Biochemist: The target is RusA from Coriobacteriales, an endonuclease that cuts DNA crossover junctions, and the binder is a nanobody.

Target sequence: MVRRFEVPGRLPGLNEYTRACRSHWAVGAKLKRESTRLVAACARAARVGRFFGPVTVTCRWVERDSRRDLDNVAFGMKFVLDGLVEAGVIGDDDQRHVGGISSEFSIDKRKPRVVVTITGEDMHWRSS

Starting nanobody: EVQLLESGGGEVQPGGSLRLSCAASGFIFKFSDMSWYRQAPGKQREWVSTINVVSAPAYAESVKGRFTISRDNAKNTLYLQMSSLRAEDTAVYYCAKRSYSADDDYSGDRLYWGQGTLVTVKP

Predicted structure:
Amino acid sequence: MVRRFEVPGRLPGLNEYTRACRSHWAVGAKLKRESTRLVAACARAARVGRFFGPVTVTCRWVERDSRRDLDNVAFGMKFVLDGLVEAGVIGDDDQRHVGGISSEFSIDKRKPRVVVTITGEDMHWRSS
Amino acid sequence: EVQLLESGGGEVQPGGSLRLSCAASGFIFKFSDMSWYRQAPGKQREWVSTINVVSAPAYAESVKGRFTISRDNAKNTLYLQMSSLRAEDTAVYYCAKRSYSADDDYSGDRLYWGQGTLVTVKP
Repeated sequence: MVRRFEVPGRLPGLNEYTRACRSHWAVGAKLKRESTRLVAACARAARVGRFFGPVTVTCRWVERDSRRDLDNVAFGMKFVLDGLVEAGVIGDDDQRHVGGISSEFSIDKRKPRVVVTITGEDMHWRSS
Repeated sequence: EVQLLESGGGEVQPGGSLRLSCAASGFIFKFSDMSWYRQAPGKQREWVSTINVVSAPAYAESVKGRFTISRDNAKNTLYLQMSSLRAEDTAVYYCAKRSYSADDDYSGDRLYWGQGTLVTVKP
């Protein structure tokens, strides 16, 4: 079973999140909360539903340009996983719920976004 | 299954040092905030320190300047370096992993606990 949704724009990268946390713990906490809630809202709006078995989560990171290093961009997977848990798409971020993660990268100057694809055994009807 | 195994506890004189370790498995360690808690005899479990996914630490006031939390994501291991130990630091020390849910259906952060390691600072 495969479900897909998009998050418009970009999620914080490793460098941005590190700087926020080292500036002040509360700045980092706010950035995490906002990013997590954005992903959760996008997943709910797309009616992704629930997975009860382990999933593979693939993110295609569609960047405006090539200025951010790929490892920096791919850190956003943390916020994607947190958002999927918050939205109830998966029960937790442990190995019983997330069997794999992967990243793909592309450039689209006009529509930067994150394309989230969730693949797994779905024992539930589609929510949409 | 989330598994947390603390080690490194023992007996030490006041002013001494110990290094605690927590071997973690069953989750994506590098994407988890990790914490140490402790429980002294007759007291409630209390927070000691947290380290987030980008290695930014926070400490309880009672241990600030004496304890250092760190992590090694390649080894899935959390550490607590304890220095200038005092009798009031005597406790069972627990490694903890946070699991996050902010909605009513997934209310609050869930914590997973290890079995603990005893630290005794002789009077």

Where does the nanobody sit?

Structural biologist: Across several target helices, including Tyr17, Phe75 and Lys78, and a loop bearing the acidic Asp92, Asp93 and Asp94. The structures and binding effects here are all predictions, not experimental findings. Numbering is sequential along each chain, without an antibody scheme.

Biochemist: The first step mutates the binder's aspartate 33 to glutamine and asparagine 52 to lysine. Does that disrupt association?

Structural biologist: Yes, predicted association is severely disrupted, with no reliable pose. In CDR1, Asp33 forms a salt bridge with the target's Lys32; in CDR2, Asn52 grazes its Tyr17 and Cys21. Removing an acid and adding a base near Lys32 may be unfavorable.

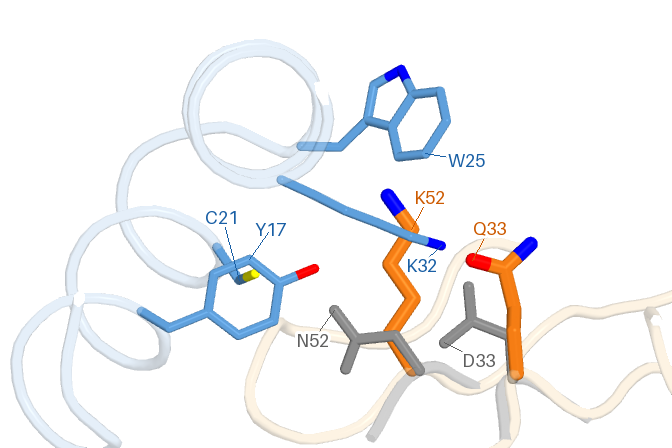
Binder mutations aspartate 33 to glutamine and asparagine 52 to lysine are overlaid on the earlier pose, with old side chains gray, new ones orange, and target Tyr17, Cys21, Trp25 and Lys32 blue. Only one of the repeated predictions is pictured each time, with dashes for its possible hydrogen bonds; some don't hold up in repeat predictions, and the text doesn't count them.

Biochemist: Which way does affinity shift with aspartate 103 to arginine and tyrosine 106 to serine?

Structural biologist: Neither way; predicted affinity is about unchanged, so the starting design stays. Neither CDR3 position holds a lasting target contact before or after, which may explain the tolerance.

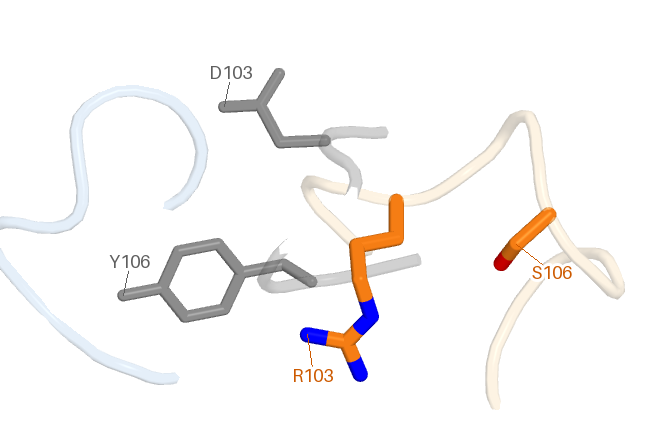
Binder mutations aspartate 103 to arginine and tyrosine 106 to serine are shown with the old binder overlaid on the new pose.

Biochemist: Weaker or stronger with isoleucine 28 to arginine and arginine 110 to threonine?

Structural biologist: Far weaker in the prediction, with no dependable placement. Ile28 in CDR1 rests against the target's Ile101, while Arg110 in CDR3 pairs with its Asp92 and hydrogen-bonds to its Gly91 backbone. Putting charge into a hydrophobic contact could hurt, as could withdrawing it from the acidic loop.

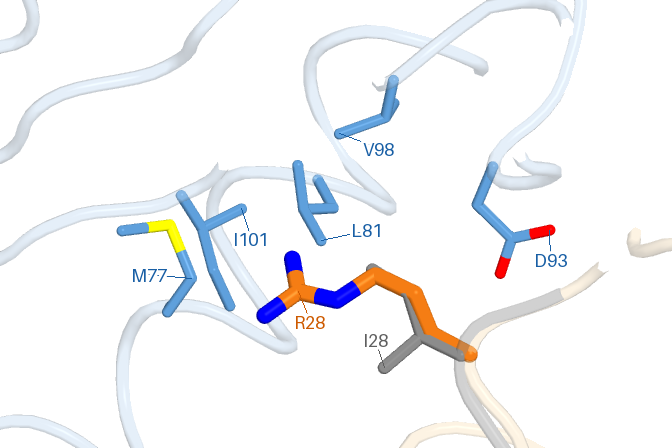
Binder isoleucine 28 to arginine is overlaid on the earlier pose near target Met77, Val98 and Ile101.

Biochemist: Is phenylalanine 31 to glutamine with valine 54 to leucine an improvement?

Structural biologist: No, a large predicted setback, leaving the pose uncertain. Phe31 in CDR1 nestles against the target's Met77, Lys78 and Leu81, and Val54 in CDR2 against its Tyr17, Thr18, Cys21 and Phe75. Glutamine may be too polar, or leucine too bulky.

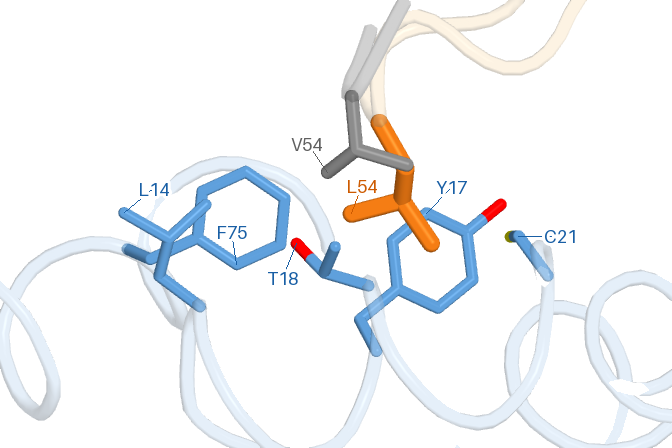
Binder valine 54 to leucine is overlaid on the earlier pose among target Tyr17, Thr18, Cys21 and Phe75.

Biochemist: Do alanine 56 to phenylalanine and alanine 58 to lysine disrupt association?

Structural biologist: No, predicted association is promoted, and both CDR2 mutations carry forward. Ala56 only brushes the target's Cys21, whereas phenylalanine lies against its Thr18, Cys21 and Arg22. Lysine just reaches the target's Trp25, where Ala58 has no lasting contact. Wider coverage of this helical surface may help, though neither mutation is isolated.

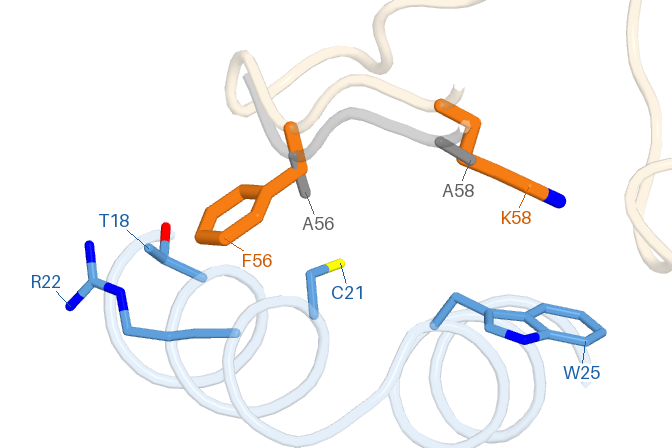
Binder alanine 56 to phenylalanine and alanine 58 to lysine appear beside target Thr18, Cys21, Arg22 and Trp25.

Biochemist: From there, which way do phenylalanine 31 to glutamate and phenylalanine 56 to isoleucine move affinity?

Structural biologist: Downward; predicted affinity drops sharply, and no convincing pose emerges. Both contacting rings are removed. A charge beside the target's hydrophobic Met77 and Leu81 is a plausible cause, consistent with the earlier variant carrying glutamine there.

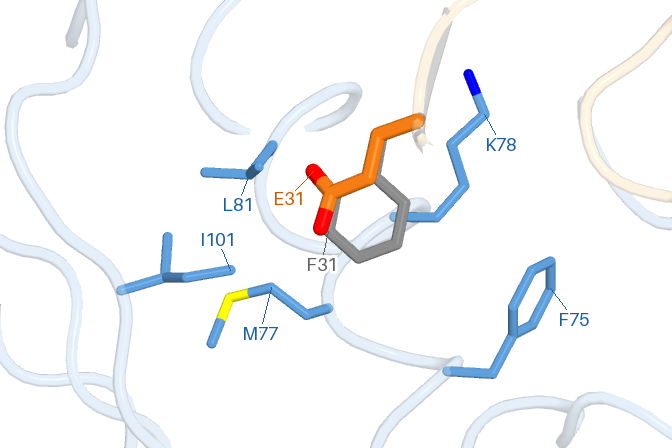
Binder phenylalanine 31 to glutamate is overlaid on the earlier pose near target Met77, Lys78 and Leu81.

Biochemist: Weaker or stronger with aspartate 33 to isoleucine and phenylalanine 56 to histidine?

Structural biologist: Much weaker, as modelled. Isoleucine loses the salt bridge to the target's Lys32, and histidine keeps contact with its Cys21 but not Thr18 or Arg22. Both variants lacking Asp33 fare badly, which suggests the bridge matters, although each has another mutation.

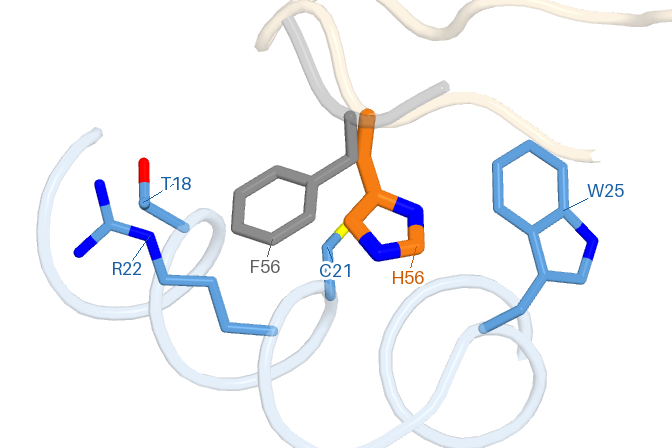
Binder phenylalanine 56 to histidine appears with target Thr18, Cys21, Arg22 and Trp25.

Biochemist: Do valine 53 to tyrosine and tyrosine 100 to asparagine improve on the best design so far?

Structural biologist: No, a predicted step backward. In CDR2, Tyr53 meets the target's Tyr17, Phe75 and Lys78 as valine does, perhaps with crowding. In CDR3, Tyr100 contacts the target's Thr36, Asp82, Val85 and Glu86; asparagine gives up Thr36 and Glu86, reaches Asp93, and hydrogen-bonds to Asp82 and, through backbone, Asp92. Elsewhere, binder Ala102 gains target Thr36, while binder Ile28 loses target Ile101.

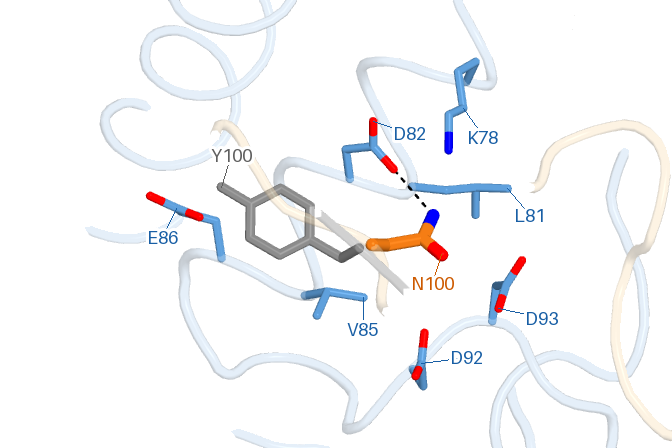
Binder tyrosine 100 to asparagine appears among target Asp82, Val85, Glu86, Asp92 and Asp93.

Biochemist: Do proline 57 to alanine and tyrosine 100 to proline disrupt association?

Structural biologist: No, modelled association improves, and both carry forward. Ala57 in CDR2 skims the target's Trp25, where Pro57 has no stable contact. Pro100 gives up tyrosine's hydrogen bond to the target's Glu86 and sits against its Asp82, Val85 and Asp93, while binder Ala102 meets target Thr36. The asparagine variant has that packing too, so contacts alone don't explain the gain. Proline might stiffen CDR3 usefully.

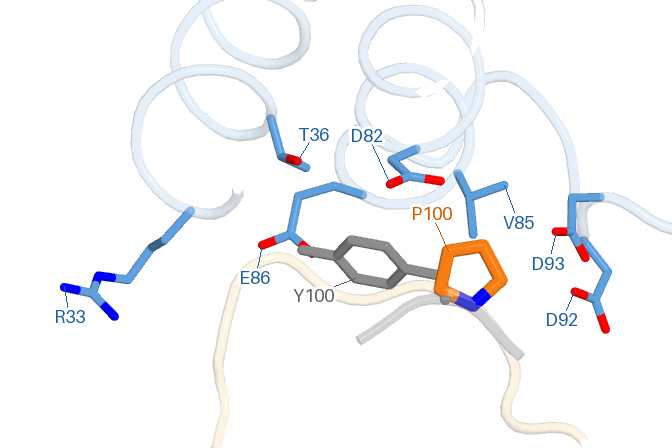
Binder tyrosine 100 to proline appears with target Thr36, Asp82, Val85, Glu86 and Asp93.

Biochemist: On that design, where does affinity go with serine 101 to glycine and arginine 110 to lysine?

Structural biologist: Predicted affinity stays about level, and neither is kept. Ser101 grazes the target's Lys32; glycine also brushes its Thr36 and Glu86. Lys110 loses arginine's salt bridge to target Asp92, but the binder's Lys97 picks one up, possibly compensating.

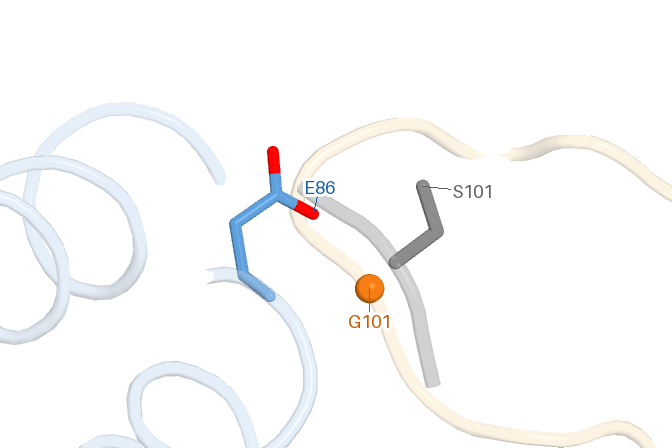
Binder serine 101 to glycine appears beside target Glu86.

Biochemist: Weaker or stronger with phenylalanine 56 to asparagine and tyrosine 112 to arginine?

Structural biologist: Neither, by prediction, so the best design so far stands. Asparagine retains the target's Cys21 but loses its Arg22. In CDR3, Arg112 replaces a hydrogen bond to target Asp92 with salt bridges to Asp92 and Asp94, and binder Lys97 also pairs with Asp92. The extra charge pairing brings no evident net gain.

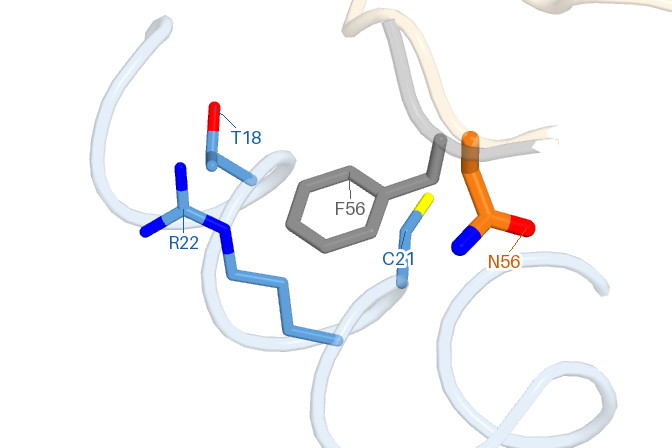
Binder phenylalanine 56 to asparagine appears near target Thr18, Cys21 and Arg22.

Biochemist: Is valine 54 to glutamine with alanine 102 to tryptophan an improvement?

Structural biologist: No, it is predicted to be far worse, without a trustworthy pose. Val54 fits against the target's Tyr17, Cys21 and Phe75, and Ala102 against its Arg33 and Thr36. Glutamine may suit that hydrophobic patch poorly, and tryptophan may lack room.

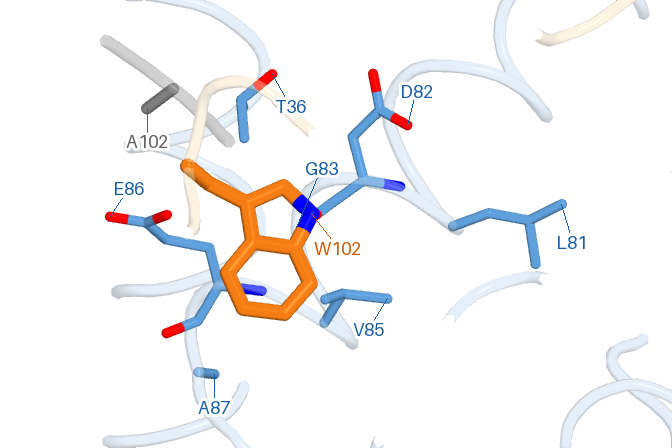
Binder alanine 102 to tryptophan is overlaid on the earlier pose near target Thr36, Asp82, Val85 and Glu86.

Biochemist: Do phenylalanine 56 to alanine and aspartate 103 to glycine disrupt association?

Structural biologist: No, computed association is essentially unaffected; neither is kept. Alanine merely grazes the target's Cys21, where the ring covers Cys21 and Arg22. Glycine loses the salt bridge Asp103 now makes with target Arg37, and binder Ala102 loses target Arg33. These contacts appear dispensable, which cautions against crediting Phe56 alone for the earlier gain.

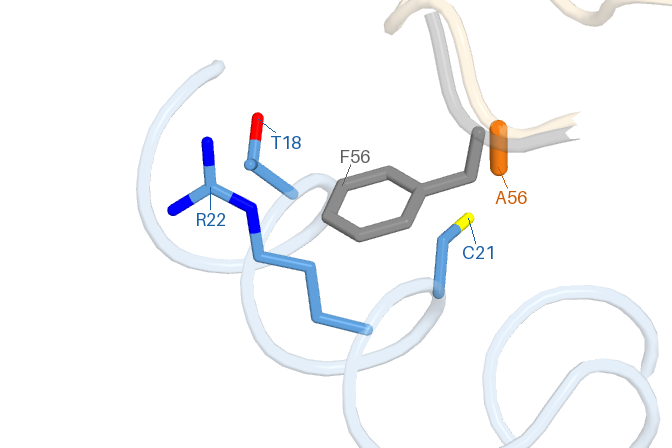
Binder phenylalanine 56 to alanine appears beside target Thr18, Cys21 and Arg22.

Biochemist: Which way does affinity shift with valine 53 to isoleucine and aspartate 103 to glutamate?

Structural biologist: Downward; affinity is expected to drop. Ile53 still meets the target's Tyr17, Phe75 and Lys78, and Glu103 still pairs with its Arg37. Binder Ala102 loses target Arg33, but the previous step tolerates that. The contacts leave this unexplained, though position 53 may have little room beyond valine.

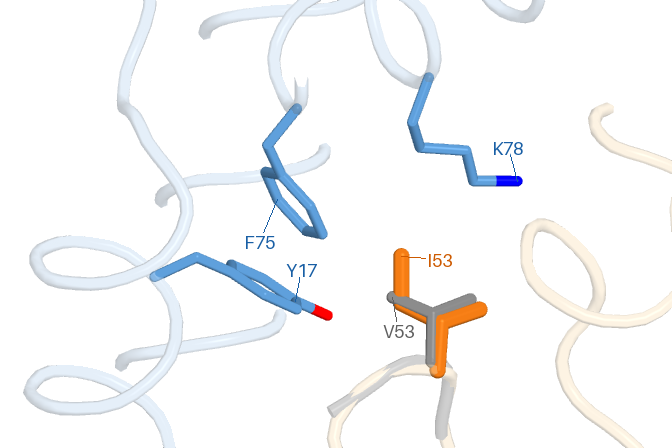
Binder valine 53 to isoleucine appears among target Tyr17, Phe75 and Lys78.

Biochemist: Weaker or stronger with phenylalanine 27 to asparagine and lysine 97 to arginine?

Structural biologist: Weaker, as predicted, and the pose shifts. In CDR1, Phe27 leans on the target's Asp94; asparagine instead hydrogen-bonds to its Val98 and Gly99 backbone. In CDR3, Arg97 only skims the acidic loop, losing lysine's salt bridge to target Asp93. Binder Gly26 loses its backbone hydrogen bond with target Gln95, binder Ile28 slides from target Ile101 to Val98, and binder Pro100 leaves Asp93. Either original residue may help hold the alignment.

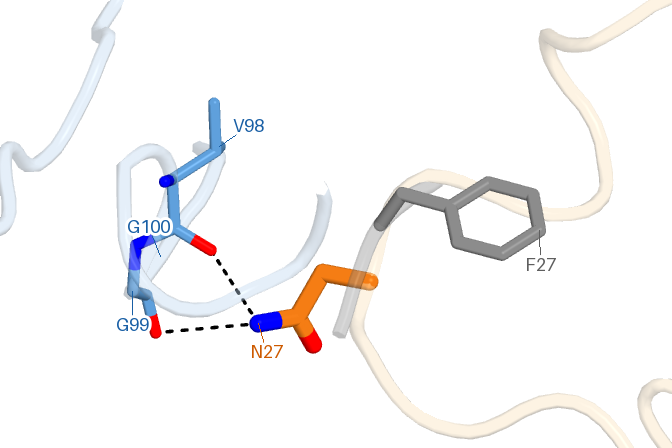
Binder phenylalanine 27 to asparagine appears near target Val98, Gly99 and Gly100, with the old binder overlaid on the new pose.

Biochemist: Which design is best overall?

Structural biologist: The one combining alanine 56 to phenylalanine, proline 57 to alanine, alanine 58 to lysine and tyrosine 100 to proline. It is predicted to bind far better than the start, with a confidently modelled interface.

Its sequence: EVQLLESGGGEVQPGGSLRLSCAASGFIFKFSDMSWYRQAPGKQREWVSTINVVSFAKYAESVKGRFTISRDNAKNTLYLQMSSLRAEDTAVYYCAKRSPSADDDYSGDRLYWGQGTLVTVKP

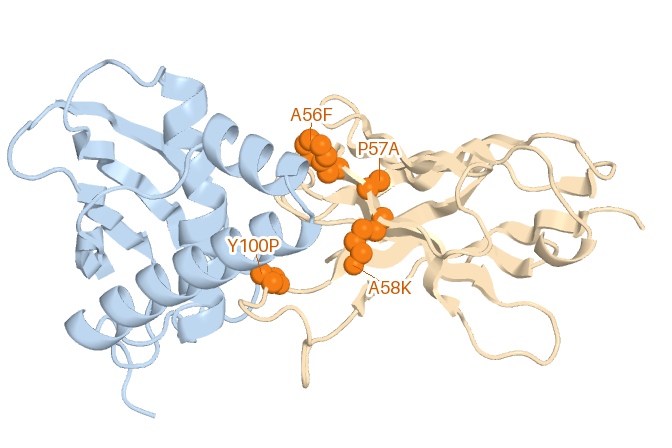
The final complex shows the target in pale blue and the binder in pale orange, with side chains that differ from the start as orange spheres.

Biochemist: What does this target want from a binder?

Structural biologist: The mutations come in pairs, so individual roles are inferred. The predictions favor hydrophobic binder residues at Ile28 and Phe31, and compact valines at 53 and 54 against the target's Tyr17 and Phe75. They favor an acid at binder position 33 facing target Lys32, and the binder's Phe27 and Lys97 along the acidic loop. The gains come with Pro100 in CDR3 and a CDR2 that reaches the target's Trp25, while binder positions 56 and 103 accept some variety. The predictions argue against polar or charged replacements at the binder's 28, 31 and 54, removing its Asp33, and added bulk at its 53, 54 or 102.